Designing a minibinder against a probable bacterial acetyltransferase

The target is a probable acetyltransferase protein from bacteria: MWPVPPTPEPHSVHSLDIETPRLLLHPLQESDAPFILELVNEPAFLANIGDKDVHDLAGARNYIEKGPQASYRQHGHGLLMVALRDNGEPVGICGLVKRDSLPYPDIGYAFLQRHWGRGYASEAGAACLEHGRNALGIICVVGITAPHNQGSIRVLEKLGLVYDRTLDLPGIDGPSLYFVPSGSEPG

The starting binder has 67 residues: EKEFKSEEEVKEYLLEIAEEYKEYYGVKSFEFEFNPLERGYFFAFKLIVNGKPLQKYYHVYNPKRLQ

A model of the two together, with the target as the first chain:
């Protein structure tokens, strides 16, 4: 909680900060560059997502500025830092991504491998979807993932998305699985 | 519930939030930007606290963006 108690905000005004039971999601800043450098160069990131060509802290700061921060300015959303609420330890990134090649934003996430298996991606992803609906008026969000990325497939399914088809997307080597919101109402 | 009657009223509200942060942290100034979006407004501010940047981002959702 900020030191000054918040005046109740009008329902149309939203911080991009998102809280969950275990996580704090906040916009990426220059001071997050060491974490970004570590994350985007992990073998698992390279294998599942690809090489972002980020080789040092200056490159990581540029990635933050030109990617997520530009997205916040352009769309009001983008990839956020995901940190543990209790100690502030960064564990990943998660957010709504708008690609020119897709008609809807997609839910994106990547976590350090040492933090896998704890439900963080599902928890962060669900919070981003809820924030998109309630704060940004975004009711349709899709998912994309590499066919071999079983962990990502399970996360997308836990978020309520279903496989629709396989696509080739600009800037991504190889095919991508495309997931869309379920059309069925809960029974 | 406060309804905003103009873009300028939205901007003033958001600048007051930034001013509260500036006063709380005892810093001299903040940088900010305020831009219209298709369905609302973007606002961000940055202040330097003990040599480190503190950046806050806000989105104002408005399906019929104010004039």
């Amino acid at each position: 909680m900020w030191p000054v108690p918040p005046t109740p905000e009008p329902h149309s005004v939203h911080s991009l900060d998102i809280e969950t039971p275990r996580l704090l999601l906040h916009p990426l800043q220059e001071s997050d560059a060491p974490f970004i450098l570590e994350l985007v160069n992990e073998p698992a990131f390279l294998a599942n997502i690809g090489d972002k060509d980020v080789h040092d802290l200056a490159g990581a700061r540029n990635y933050i500025e030109k990617g997520p921060q530009a997205s916040y300015r352009q769309h009001g959303h983008g990839l956020l830092m995901v940190a543990l609420r209790d100690n502030g330890e960064p564990v990943g990134i998660c957010g709504l991504v708008k690609r020119d090649s897709l008609p809807y934003p997609d839910i994106g996430y990547a976590f350090l491998q040492r933090h896998w298996g704890r439900g963080y991606a599902s928890e962060a992803g669900a919070a981003c979807l809820e924030h998109g609906r309630n704060a940004l008026g975004i009711i349709c969000v899709v998912g994309i993932t590499a066919p071999h990325n079983q962990g990502s497939i399970r996360v997308l399914e836990k978020l309520g998305l279903v496989y629709d088809r396989t696509l080739d997307l600009p800037g991504i080597d190889g095919p991508s699985l495309y997931f869309v919101p379920s059309g069925s109402e809960p029974g | 519930e406060k309804e905003f009657k103009s873009e300028e009223e939205v901007k003033e509200y958001l600048l007051e939030i930034a001013e509260e942060y500036k006063e709380y942290y005892g810093v001299k100034s903040f940088e900010f930007e305020f831009n219209p979006l298709e369905r609302g407004y973007f606002f961000a501010f940055k202040l330097i606290v003990n040599g480190k940047p503190l950046q806050k981002y806000y989105h104002v959702y408005n399906p019929k963006r104010l004039q």

The site centres on an extended loop near the target's N terminus. The binder's third strand pairs with it, with Y57, H59 and Y61 making backbone hydrogen bonds to target L16, H14 and S12. Their side chains reach a surface that includes target Y72, G76 and L136, while binder F4, Y13 and V60 gather around target V13. Binder E33 and K56 form salt bridges with target R73 and D17.

All structures and outcomes here come from comparing computed models, and none is measured. Each variant is made from the best design so far, called the parent, and every substitution is in the binder.

1. Y13F scores far below the parent. In the binder's first helix, Y13 rests against target P10 and V13, and without its hydroxyl the binder has no reliable predicted placement. This position may prefer a side chain with a polar tip, but no hydrogen bond to the target explains so large a loss.

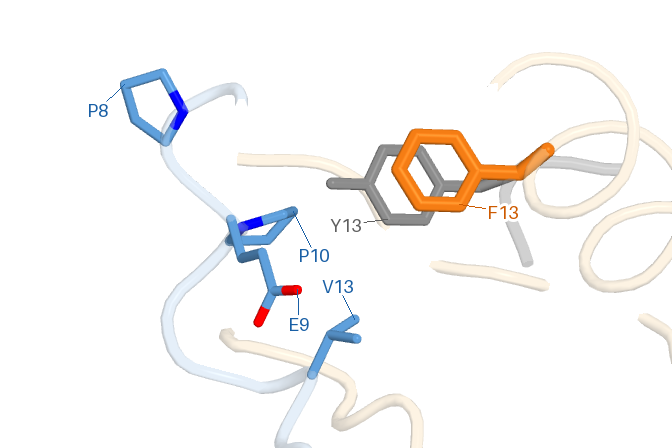
Y13F is overlaid on the parent's pose near target P10 and V13, with the old side chain gray, the new one orange and target residues blue. Throughout, dashed lines are the polar contacts of just the one model drawn; a bond that most other predictions lack is treated as absent in the text.

2. E33D scores about level with the parent and is not kept. On the first strand, the shorter aspartate preserves glutamate's packing and salt bridge with target R73, so either acid appears able to reach. Elsewhere, binder H59 loses contact with target G76 at no evident cost.

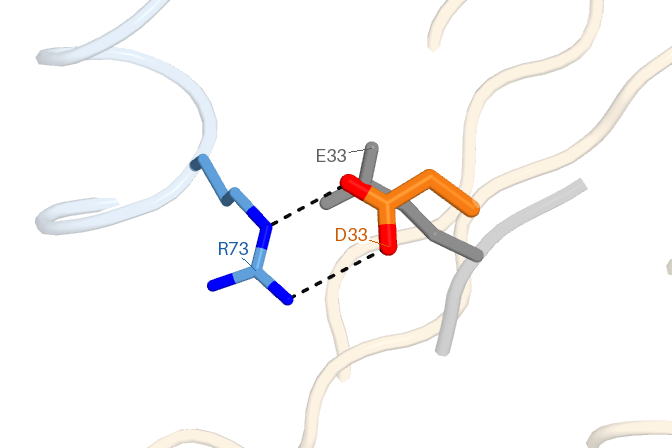
E33D is shown beside target R73.

3. With V60T, the modelled interaction gets much weaker. V60 lies on the third strand against target S12 and V13, and the variant cannot be placed with confidence. Threonine has nearly the shape of valine but exchanges a methyl for a hydroxyl, which probably suits the nonpolar surroundings of target V13 poorly.

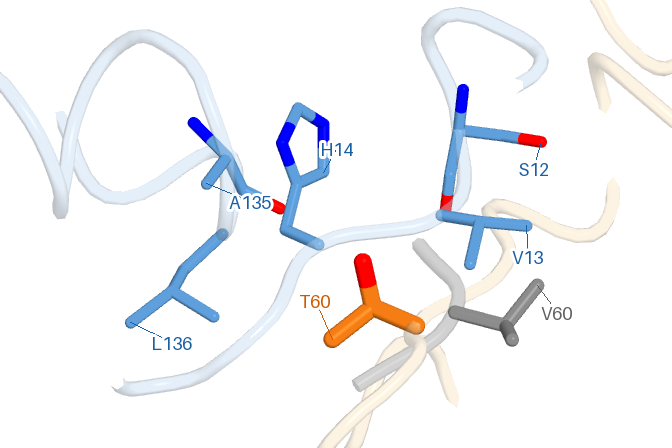
V60T is overlaid on the parent's pose near target S12, V13 and H14.

4. Y57S falls far below the parent. Besides pairing with the target backbone, this third-strand tyrosine lays its ring against target L16, P27 and Y72. The variant yields no dependable model of the complex. Serine could still make backbone hydrogen bonds, so losing the large packing surface is the likelier cause.

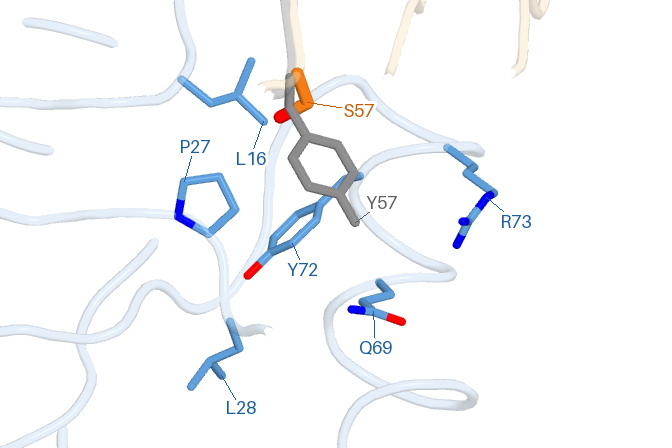
Y57S is overlaid on the parent's pose among target L16, P27 and Y72.

5. E1R/H59Y leaves the modelled interaction essentially unchanged, and the parent stays. At the binder's N terminus, E1 packs against and hydrogen-bonds to target H11, which arginine only grazes. On the third strand, tyrosine retains histidine's backbone pairing with target H14 and its contacts with G76 and L136. A larger ring seems to fit, although the two substitutions could be offsetting each other.

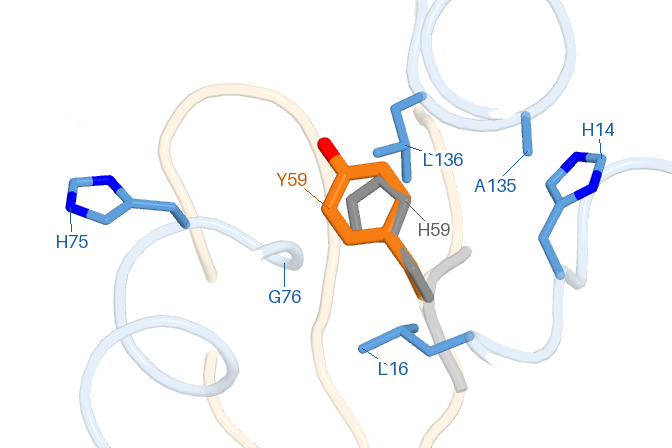
H59Y is shown with target H14, G76 and L136.

6. E1D/Y25R scores below the parent. Beforehand, E1 hydrogen-bonds to target H11, and Y25, in the first helix, just brushes target W2. Afterwards, the placement is too uncertain for contacts to be read. The shorter acid may miss its partner, or the helix may suffer from trading a ring for a charge, but these possibilities cannot be separated.

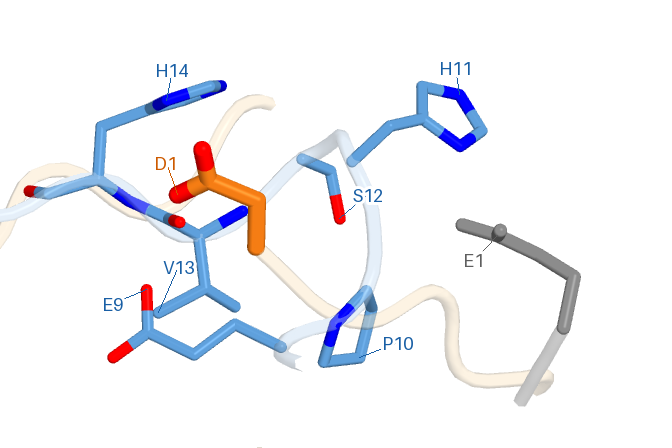
E1D is overlaid on the parent's pose near target P10, H11 and S12.

7. H59P greatly weakens the modelled interaction. H59 pairs with the backbone of target H14 in the middle of the third strand, and with proline there no trustworthy pose emerges. Proline lacks an amide hydrogen and restricts backbone geometry, so it probably disrupts the pairing that histidine and tyrosine both support.

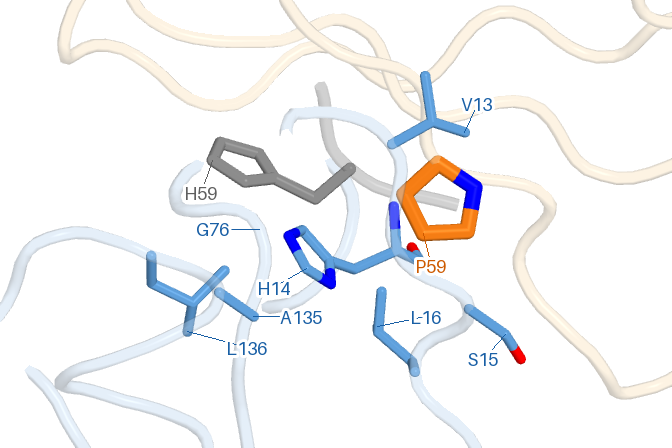
H59P is overlaid on the parent's pose beside target V13, H14 and S15.

8. Y13R/H59F scores far above the parent and replaces it. R13 gives up tyrosine's packing against target P10 and V13 and only skims target E9. F59 keeps the backbone pairing with target H14 and the contacts with G76 and L136. Elsewhere, binder L37 now meets target H75, and binder R39 hydrogen-bonds to the backbone of target H75 and L136. A wholly nonpolar ring may settle better against this surface, but neither substitution is tested alone, so the gain belongs to the pair.

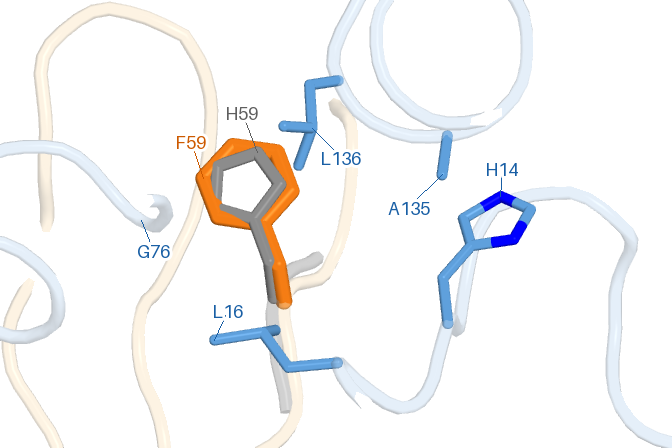
H59F is shown with target H14, L16, G76 and L136.

9. The modelled interaction gets stronger with Q55R, which is carried forward. In the parent, this third-strand glutamine hardly reaches target Q29. Arginine packs against target W2 and Q29 and forms a salt bridge with target D17, so its length and charge plausibly both help. The whole binder also shifts, bringing its L14 onto target V13 and its K56 into a backbone hydrogen bond with target Q29, while some contacts around target R73 to H75 are lost.

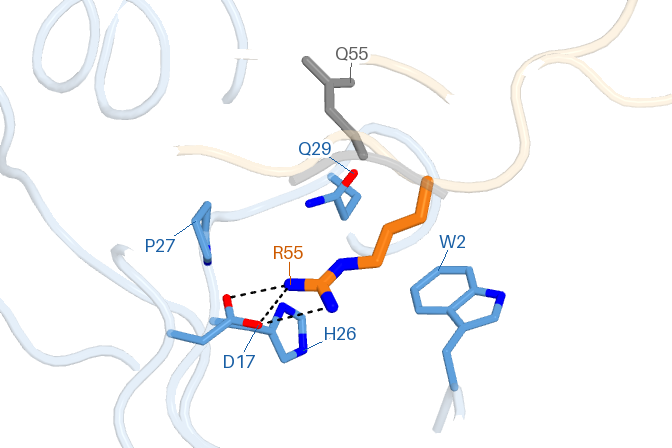
Q55R is shown with target W2, D17 and Q29.

10. Y61K comes in below the parent and is set aside. At the far end of the third strand, tyrosine lies against target S12, whereas lysine hydrogen-bonds to the backbone of target N134 and runs along A135 and L136. The pose moves, adding some packing but breaking the salt bridge from binder R55 to target D17 and the hydrogen bond from binder K56 to target Q29. Those losses may outweigh the gains.

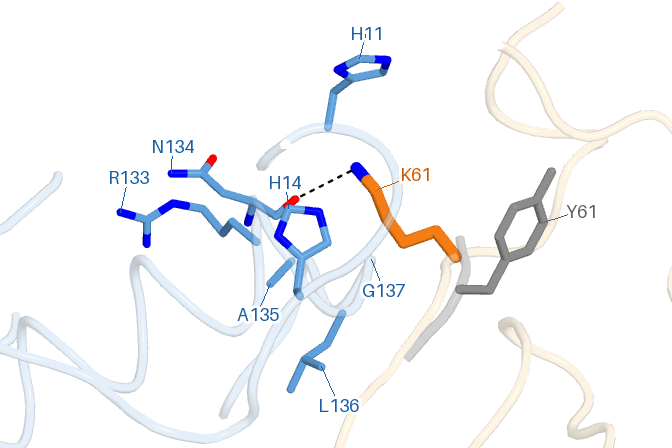
Y61K is shown near target N134, A135 and L136, with the old binder overlaid on the new pose.

11. L47I makes the modelled interaction weaker. Neither residue has a consistent target contact at this second-strand position, so the interface offers no explanation. Moving the branch point closer to the backbone might disturb the binder's own packing.

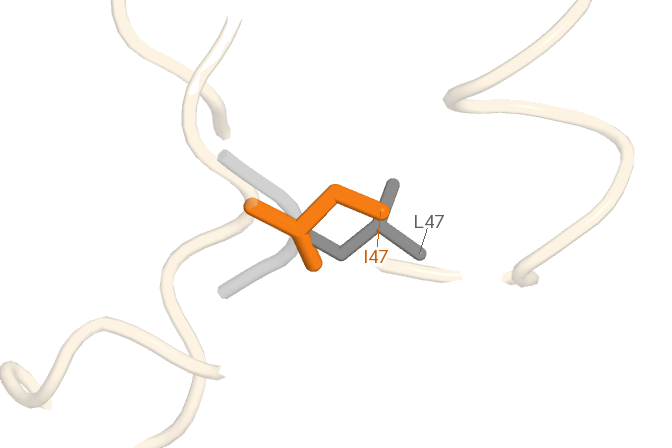
L47I is shown with no target residue close enough to draw.

12. F42M/Y61K scores above the parent, and both substitutions are kept. On the second strand, F42 contacts target Y72 and R73, and methionine extends this to target L16 and G76. K61 makes the same contacts as in variant 10, and the pose again shifts at the cost of the same two polar links, while binder F4 and I17 close onto target V13. Since Y61K alone scores below this same parent, F42M makes the difference, at least alongside lysine. Its flexible chain probably follows the surface better than a rigid ring.

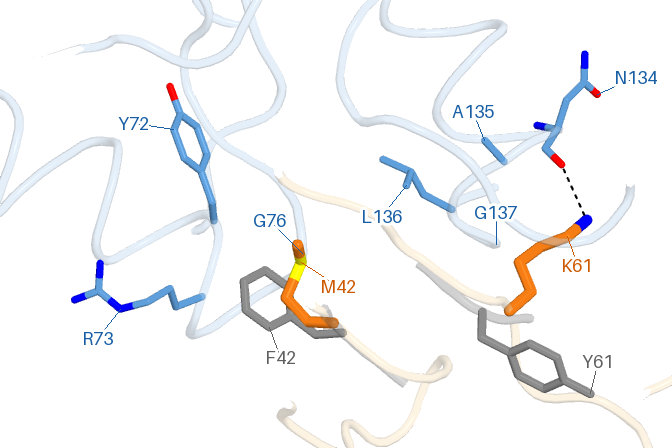
F42M/Y61K is shown near target Y72, G76, N134 and L136, with the old binder overlaid on the new pose.

13. With E33A/F59L, the design drops far below the parent. Alanine removes the acid that pairs with target R73, leucine removes the ring lying against target G76 and L136, and the complex is no longer predicted with confidence. Either loss, or the two together, could be responsible.

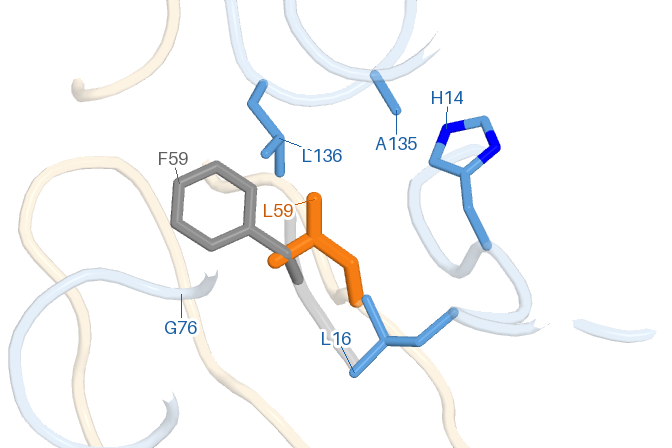
F59L is shown with target H14, G76 and L136.

14. V60I weakens the modelled interaction. Isoleucine still touches target V13, but binder I17 loses its contact with that residue, and binder K61 comes away from target L136. The extra carbon may crowd the interface. Together with V60T, this suggests a position sensitive to both size and polarity.

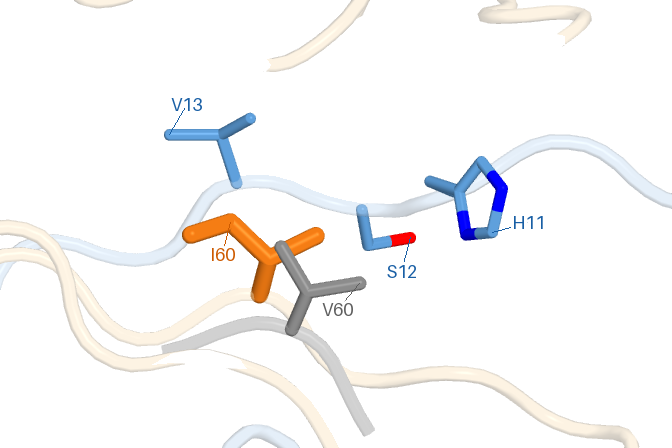
V60I is shown with target H11, S12 and V13.

15. L37A scores below the parent. From the first strand, leucine covers target Q74 and H75, while alanine makes only glancing contact with R73 and Q74. Binder E38 gains a hydrogen bond to target H75, but binder N35 and R39 lose theirs to the target backbone at R73, H75 and L136. Leucine's bulk probably helps hold these neighbours in position.

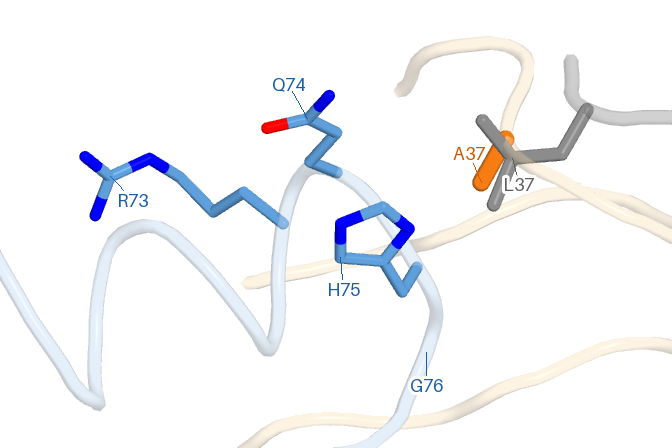
L37A is shown with target R73, Q74 and H75.

16. K56R makes no appreciable difference to the modelled interaction, so lysine stays. Both residues form a salt bridge from the third strand to target D17, suggesting that either positive group serves. Binder I17 loses its contact with target V13, so that loss alone is unlikely to explain variant 14.

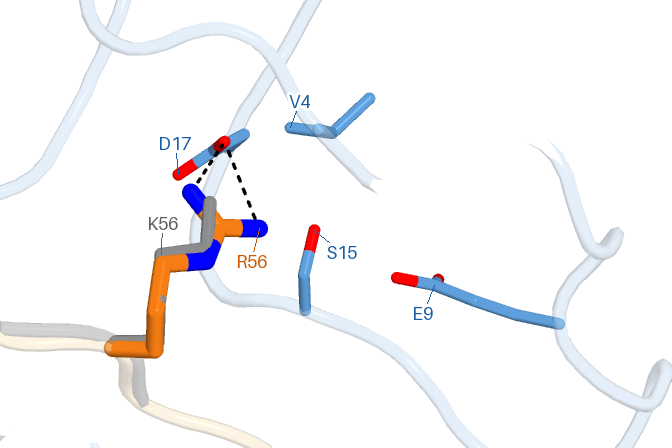
K56R is shown with target S15 and D17.

17. E33D, now made in the current parent, scores about even with it and is not adopted. Aspartate still lies against target R73, but this time the salt bridge is absent. That bridge therefore seems to contribute little here, which cautions against blaming variant 13 on the missing charge alone.

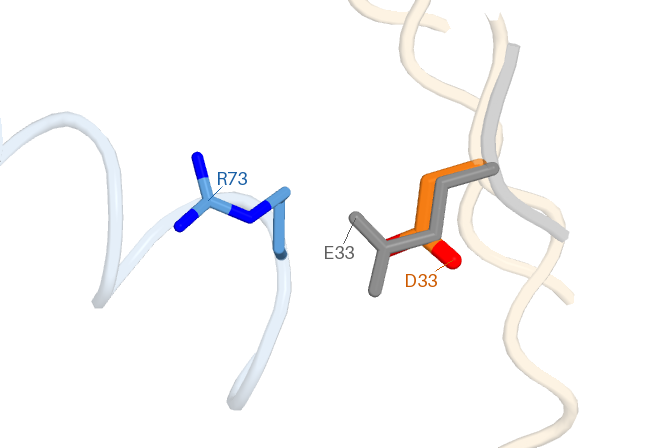
E33D is shown next to target R73.

The best design overall is variant 12, which carries Y13R/F42M/Q55R/H59F/Y61K. It scores far above the starting binder, and its interface is predicted with confidence.

Its sequence is: EKEFKSEEEVKERLLEIAEEYKEYYGVKSFEFEFNPLERGYMFAFKLIVNGKPLRKYYFVKNPKRLQ

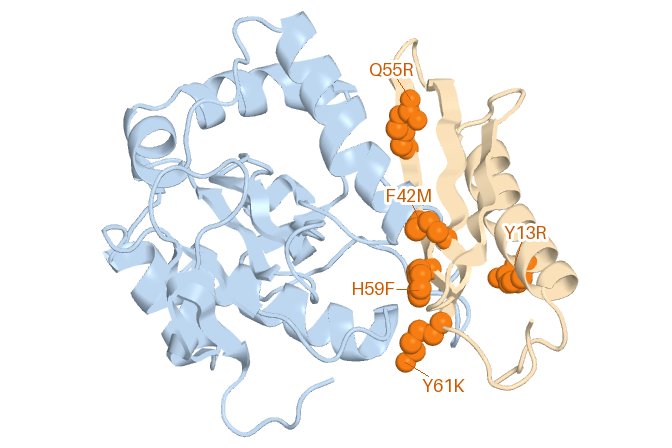
The final complex has the target in pale blue and the binder in pale orange, with side chains that differ from the start as orange spheres.

For this target, the predictions favor a binder strand that pairs with the backbone at target H14 and L16 and carries well-fitted side chains. On the binder, that means a large ring such as tyrosine at 57, an aromatic residue at 59 (phenylalanine in the best design) and a compact, nonpolar valine at 60 against target V13. Beside the strand, they favor flexible M42, in company with K61, and bulky L37 to cover the target from Y72 to G76, with binder N35 and R39 hydrogen-bonding to the target backbone.

Around this core, the predictions favor arginine at binder position 55, whose salt-bridge partner in the final model is target E30, and they accept either lysine or arginine at 56 and either acid at 33. Binder R13 is supported only together with F59.

They argue against proline in the pairing strand, small residues at binder positions 37 and 57, a polar or larger residue at 60, phenylalanine at 13, isoleucine at 47, K61 without M42, and the pairs E1D/Y25R and E33A/F59L.